Redesigning a minibinder against a methyltransferase DNA-binding domain

The target is a methylated-DNA-[protein]-cysteine S-methyltransferase DNA binding domain-containing protein from Cellvibrionaceae.

Target sequence: MINSHPHSHKKSEPPTEPISKEEALYLALSKIPKGKVITYGDLATLAGRPGAARWAGTMLKRLPKDTTLPWHRVINSHGTLSLREYTHRIELQRARLQEEGILFKGDKIPLSIYRW

Starting binder: DEEGQEALDLLKRIHKANSKRIKEQKNLSLKAEFIEMQIEQVKRNFRVFRNKVPASEEVRKEAEKVEKEQLKELKAWYKEVKAMQ

A model of the two together, with the target as the first chain:
Amino acid sequence: MINSHPHSHKKSEPPTEPISKEEALYLALSKIPKGKVITYGDLATLAGRPGAARWAGTMLKRLPKDTTLPWHRVINSHGTLSLREYTHRIELQRARLQEEGILFKGDKIPLSIYRW
Amino acid sequence: DEEGQEALDLLKRIHKANSKRIKEQKNLSLKAEFIEMQIEQVKRNFRVFRNKVPASEEVRKEAEKVEKEQLKELKAWYKEVKAMQ
């Protein structure tokens, strides 16, 4: 046969798009500049899925702990930090953003200044 | 006392990074506002350090000195920027 080992992954073959939505999200994430932030909704929109903020958050939770992707630059629409608070590491995210030159007003990042 | 010193070094780097970014601000009203924000950020960061970071007495005394120096510097800078307005 053309495929020497037909597998039970036979679902109708999806259209050949260049990258998956997950890949598009991680590419968009990699582009966020130091000293800038976006929201989860912004990230979803950049990945081609406007309105999918919860999906974007889920994709960020899947990142390995030692990732070099700048997940710390993604915050909620209120300007506050982030879904990685499940690890109670919110102070680490804050410190990384501060080291990049972001000034907080209380617990919020002024999006009018720092939103990419 | 590795953790305490690492956290204090981070607080020093944060101050330097934010001060550099504020120096680049050309609008004096915004510059003054950013200095005020950095003052509050310094106060908060050292409060978190005191409350949550294990550190020796020596590191804690150094942190108190660093906080006082940073706040003194920022308050003087704020006064200078306000005087230019």
């Amino acid at each position: 046969m053309i495929n020497s080992h037909p597998h039970s992954h036979k679902k109708s073959e999806p259209p050949t798009e260049p990258i998956s939505k997950e890949e598009a999200l991680y590419l968009a994430l990699s582009k966020i500049p130091k000293g800038k932030v976006i929201t989860y909704g912004d990230l979803a929109t950049l990945a081609g899925r406007p309105g999918a903020a919860r999906w974007a958050g889920t994709m960020l939770k899947r990142l390995p702990k030692d990732t070099t992707l700048p997940w710390h630059r993604v915050i909620n629409s209120h300007g506050t930090l982030s879904l990685r608070e499940y690890t109670h590491r919110i102070e680490l995210q804050r410190a990384r953003l501060q080291e990049e030159g972001i000034l907080f007003k209380g617990d919020k990042i002024p999006l009018s200044i720092y939103r990419w | 006392d590795e953790e305490g010193q690492e956290a204090l070094d981070l607080l020093k780097r944060i101050h330097k990074a934010n001060s550099k970014r504020i120096k680049e601000q050309k609008n004096l009203s915004l510059k003054a506002e950013f200095i005020e924000m950095q003052i509050e950020q310094v106060k908060r960061n050292f409060r978190v350090f005191r409350n949550k970071v294990p550190a020796s007495e020596e590191v804690r005394k150094e942190a108190e000195k660093v906080e006082k120096e940073q706040l003194k510097e920022l308050k003087a800078w704020y006064k200078e920027v306000k005087a230019m307005q």

All structures and binding outcomes here are computer predictions, not measurements.

The first trial makes the swaps R21K and N45D in the starting binder, our initial reference. R21, on helix 1, hydrogen-bonds to the target backbone at G35 and G101 and rests on Y114; N45, on helix 2, hydrogen-bonds to target Q98. Binding-wise, the variant is predicted to be severely impaired. D45 keeps its bond and gains a salt bridge to target R94, but K21 only grazes G101. Losing the hold near G101, with nothing to replace it, may outweigh the new charge pair.

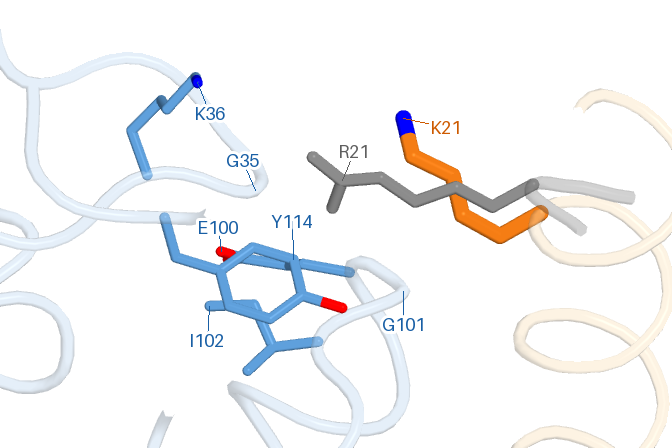
R21K near target G35, G101 and Y114, with the old side chain gray, the new one orange and target residues blue. The close-ups each come from a single predicted structure, whose polar contacts are dashed; the text goes by what most predictions agree on, which may be fewer bonds.

Trial 2 combines R21F with I14H, where the isoleucine lies against target A95, Q98 and E99. This binder is expected to engage the target far less tightly than the reference does. H14 adds hydrogen bonds and F21 meets target L103 and Y114, but the ring cannot make arginine's backbone bonds, and binder N18 leaves G101. Again, weaker contact with that loop may be responsible.

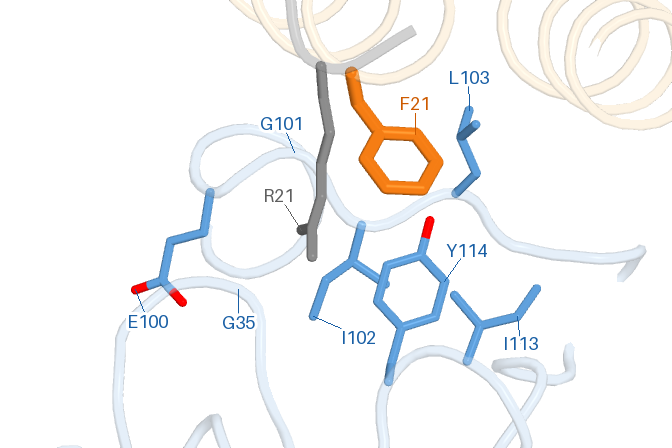
R21F near target G101, L103 and Y114.

Trial 3 makes L10V, I14T, F34M and V48Q. Besides I14's contacts, F34 covers target L103 and I113, while L10 and V48 only brush the target. Once these swaps are in, predicted affinity is lower. T14 retains only Q98 and M34 only L103, so thinner nonpolar packing is a plausible cause.

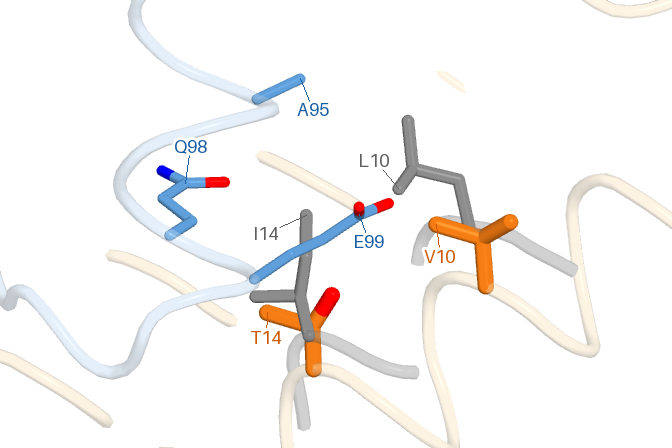
I14T and L10V near target A95, Q98 and E99.

Trial 4 makes Q38H and Q41N on helix 2. Both glutamines touch target L103, and Q41 also hydrogen-bonds to Q98 and the F104 backbone. Per the model, binding moves upward, and this variant becomes the reference. H38 stays on L103, while N41 keeps both bonds, adds one to target R94 and settles against F104. The shorter amide may fit this polar site better, though the swaps are not tested separately.

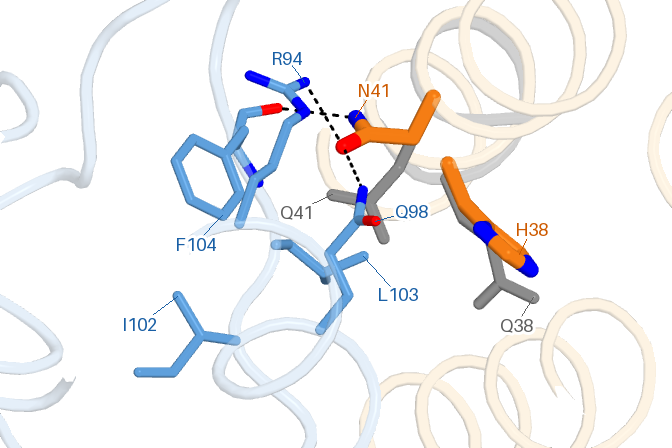
Q41N and Q38H near target R94, Q98, L103 and F104.

Trial 5 adds N18L, K20E, R21A and F34L. N18 touches target G101 and L103, and F34 touches L103 and I113; K20 has no lasting contact, and R21 now only skims the surface. The variant's predicted affinity is higher, so all four swaps pass into the reference. L18 spreads across target Q98, G101, I102 and L103, A21 sits on G101, and L34 keeps L103. Binder I22, L30 and M37 also gain contacts. Closer nonpolar coverage of the loop probably helps, though no single swap can be credited.

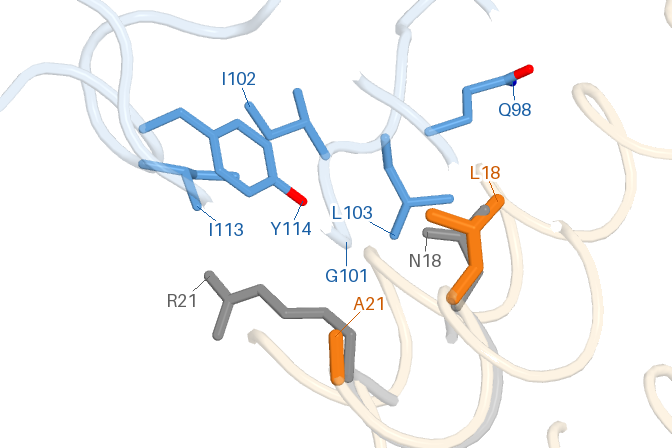
N18L and R21A near target Q98, G101, I102 and L103.

Trial 6 makes I14V, L18K, L30I and R44I. I14 and L18 flank target Q98, L30 rests on I113, and R44 forms a salt bridge with E91 beside the like-charged R94. With these swaps in place, predicted binding falls sharply. The model cannot place the variant reliably, so there are no contacts to explain the fall.

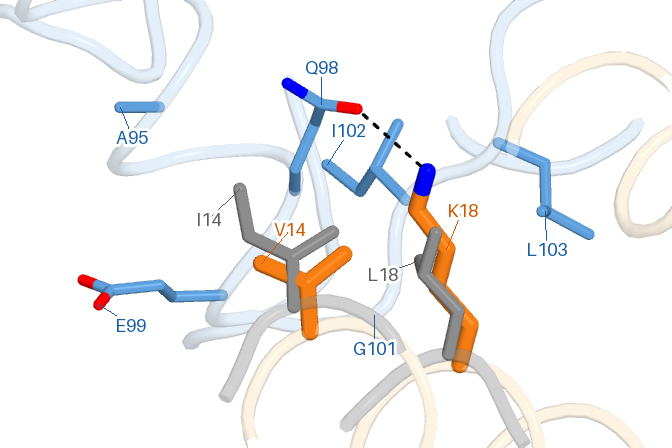
L18K and I14V near target A95, Q98 and L103.

Trial 7 pairs R13Q with L18Y, changing the salt-bridge partner of target E99 and the leucine on the G101 loop. Binding is predicted to be greatly impaired. The binder's position is uncertain; a lost charge pair or an oversized ring could each contribute.

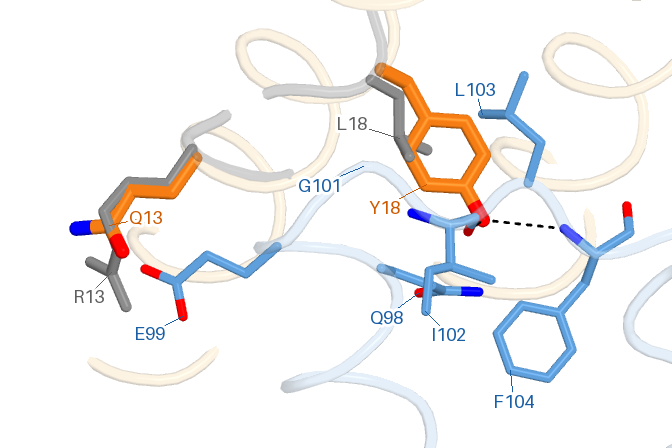
L18Y and R13Q near target Q98, E99 and L103.

Trial 8 makes R13V, L30Q, R44K and V48S. The first three positions contact target E99, I113 and E91 respectively, while V48 has no regular partner. The modelled binder engages far less tightly than the reference. No dependable arrangement emerges, although valine clearly cannot supply the charge that paired with E99.

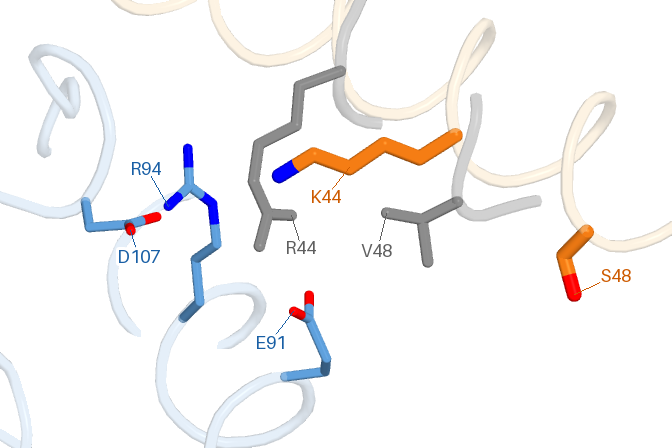
R44K and V48S, laid onto the earlier design's pose, near target E91, R94 and D107.

Trial 9 makes R13Y, A17R, N45V and V48L. R13 and A17 meet target E99, N45 bonds to Q98, and V48 is free. Affinity is expected to be much lower. Y13 merely leans on E99, and R17 bonds to its backbone without restoring the salt bridge. V45 and L48 find no partner, and binder N41 loses its bond to F104. These polar losses likely matter.

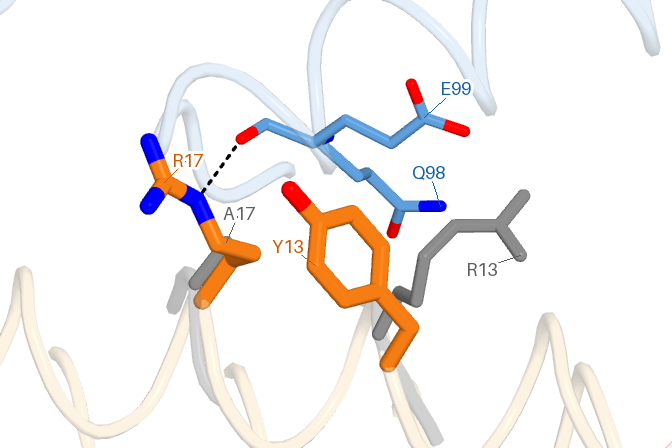
A17R and R13Y near target Q98 and E99.

Trial 10 makes I14N and R44A, replacing the side chains against target A95 and Q98 and against E91 and R94. Per the model, binding moves steeply downward. N14 hydrogen-bonds to Q98 but leaves A95, and A44 scarcely reaches R94. A new hydrogen bond may be poor compensation for isoleucine's nonpolar bulk, though R44A could also contribute.

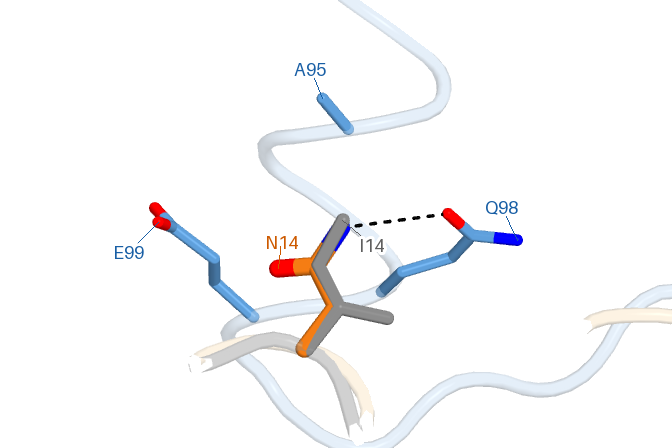
I14N near target A95, Q98 and E99.

Trial 11 makes L18K and R44Y, at the contacts with the target's G101 loop and E91. Predicted affinity is about the same as that of the reference, which is retained. K18 still lies along G101 and L103 and hydrogen-bonds to Q98, while Y44 makes no lasting contact. Lysine's long hydrocarbon stem can apparently stand in for leucine, and the E91 salt bridge seems dispensable here. This shifts suspicion in trials 6 and 10 toward other swaps, notably those at I14.

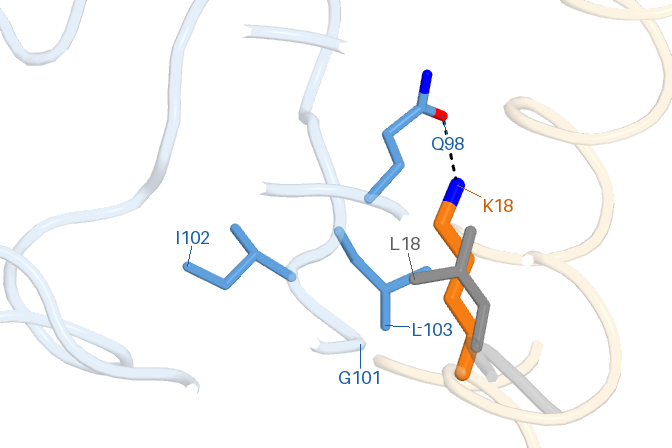
L18K near target Q98, G101 and L103.

Trial 12 makes A21L, L34E, N41H and R44H, at positions facing target G101, L103, Q98 with F104, and E91 respectively. Predicted binding falls heavily. Without a trustworthy complex the cause is open, though a charge beside L103 or added bulk at position 41 could be unfavorable.

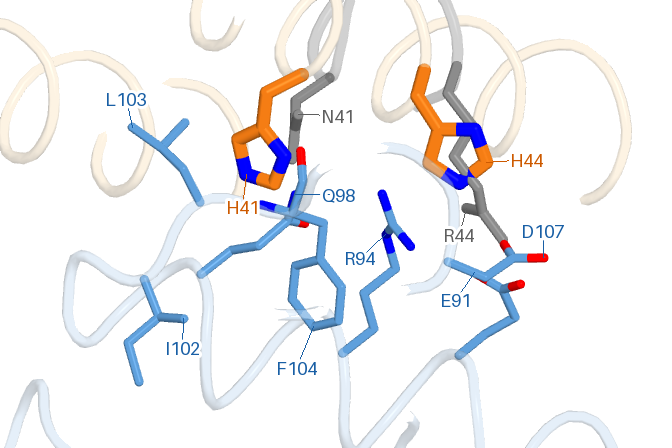
N41H and R44H, laid onto the earlier design's pose, near target E91, R94, Q98 and F104.

Trial 13 makes M37H and V48A. M37 reaches across target L103, F104, K105 and P110, whereas V48 has no steady partner. In the model, binding is badly impaired. H37 keeps only L103 and K105, and binder L30 and N41 lose packing, despite a new salt bridge from binder K52 to target E91. Flexible, nonpolar methionine probably fills this site better than a polar ring.

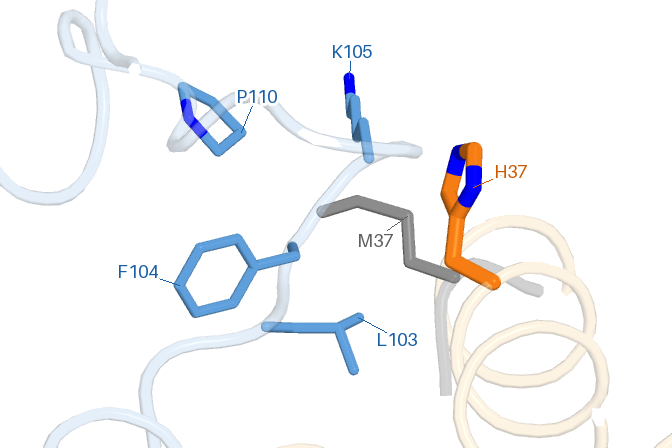
M37H near target L103, F104, K105 and P110.

Trial 14 makes R13Y, I14A, A17R and I22E along helix 1, where the old residues contact target A95, Q98, E99 and L103. This binder is expected to hold the target far less tightly. Y13 and R17 touch E99 without a salt bridge, A14 makes only glancing contact, and E22 puts a charge against L103. Both charge pairing and nonpolar fit appear to suffer.

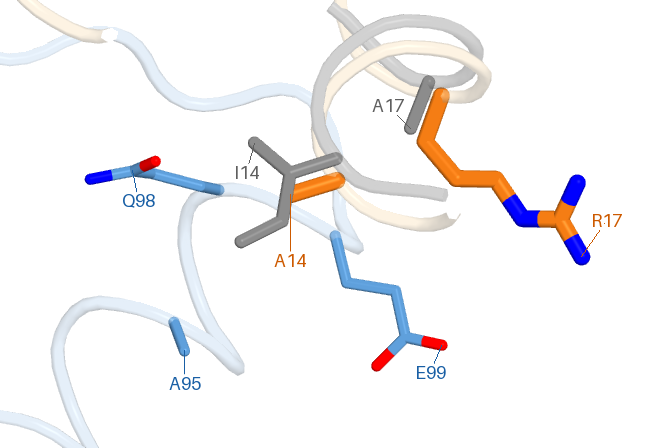
A17R and I14A near target A95, Q98 and E99.

Trial 15 makes N41W and R44N. N41 bonds to target Q98 and the F104 backbone, and R44 pairs with E91. Predicted affinity is much lower. W41 only brushes Q98, N44 has no stable contact, and binder N45 loses its Q98 bond. Since trial 11 tolerates losing R44, a bulky ring disrupting the polar site is the likelier explanation.

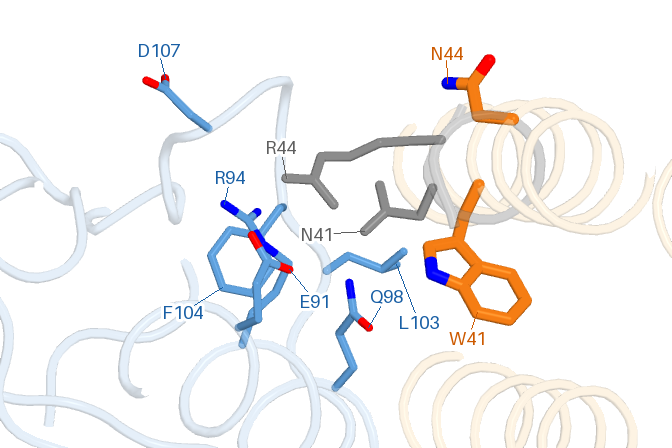
N41W and R44N near target E91, R94, Q98 and F104.

Trial 16 makes R13L, I14V, I22L and M37R, altering contacts with target E99, A95, L103 and P110, among others. Modelled binding moves far downward. No reliable placement shows why, although R37 would bring a positive charge toward target K105.

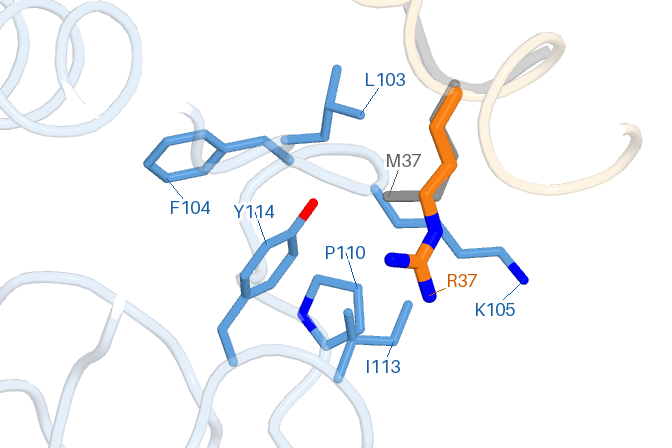
M37R, laid onto the earlier design's pose, near target L103, F104, K105 and P110.

Trial 17 makes A17L, H38N, N41T and R44K, at positions contacting target E99, L103, Q98 with F104, and E91 respectively. Predicted affinity is far below that of the reference. L17 and N38 keep their partners, and K44 pairs with target D107 instead of E91, but T41 makes no hydrogen bonds. Threonine may be too short to reach both Q98 and the F104 backbone.

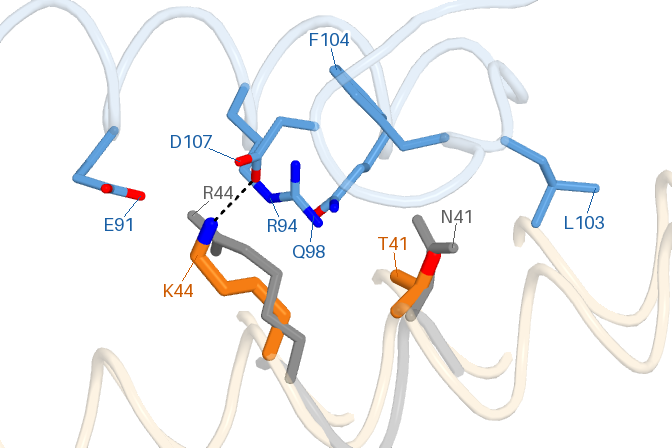
N41T and R44K near target R94, Q98, F104 and D107.

The best design comes from trial 5 and carries N18L, K20E, R21A, F34L, Q38H and Q41N. Its interface is modelled with confidence, and it is predicted to bind far better than the starting binder.

Final binder: DEEGQEALDLLKRIHKALSEAIKEQKNLSLKAELIEMHIENVKRNFRVFRNKVPASEEVRKEAEKVEKEQLKELKAWYKEVKAMQ

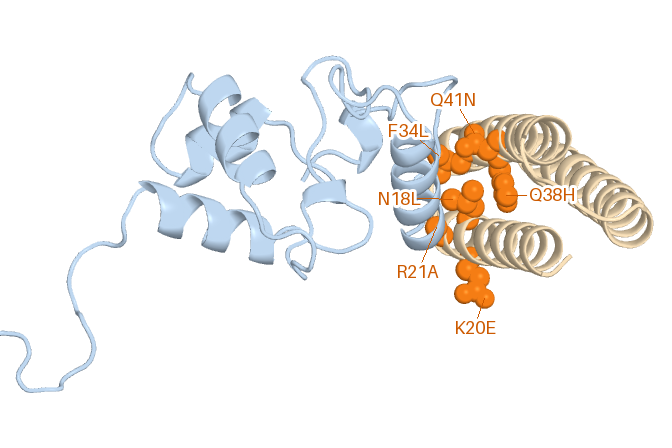
The final complex, with the target pale blue, the binder pale orange and side chains that differ from the start as orange spheres.

The predictions favor a binder that covers the target's G101 to F104 loop with mostly nonpolar side chains: leucine at 18, alanine at 21, I22 and L34 around L103, and M37 reaching toward P110. Binder H38 also meets L103, and L30 covers I113. On the neighboring target helix, they favor I14 against A95 and Q98, a positive R13 opposite E99, and small amides at 41 and 45 bonding to Q98, with N41 also reaching the F104 backbone. Position 18 can accept lysine, and R44 appears replaceable, at least when the two change together.

The changes to avoid are shrinking I14 or making it polar, removing the charge at 13, placing acids beside target L103, putting polar side chains at 37, and crowding or shortening N41. Because swaps are always tested in groups, these preferences remain inferences, but together they suggest that extra hydrogen bonds or salt bridges seldom make up for a poorer fit around target Q98 and L103.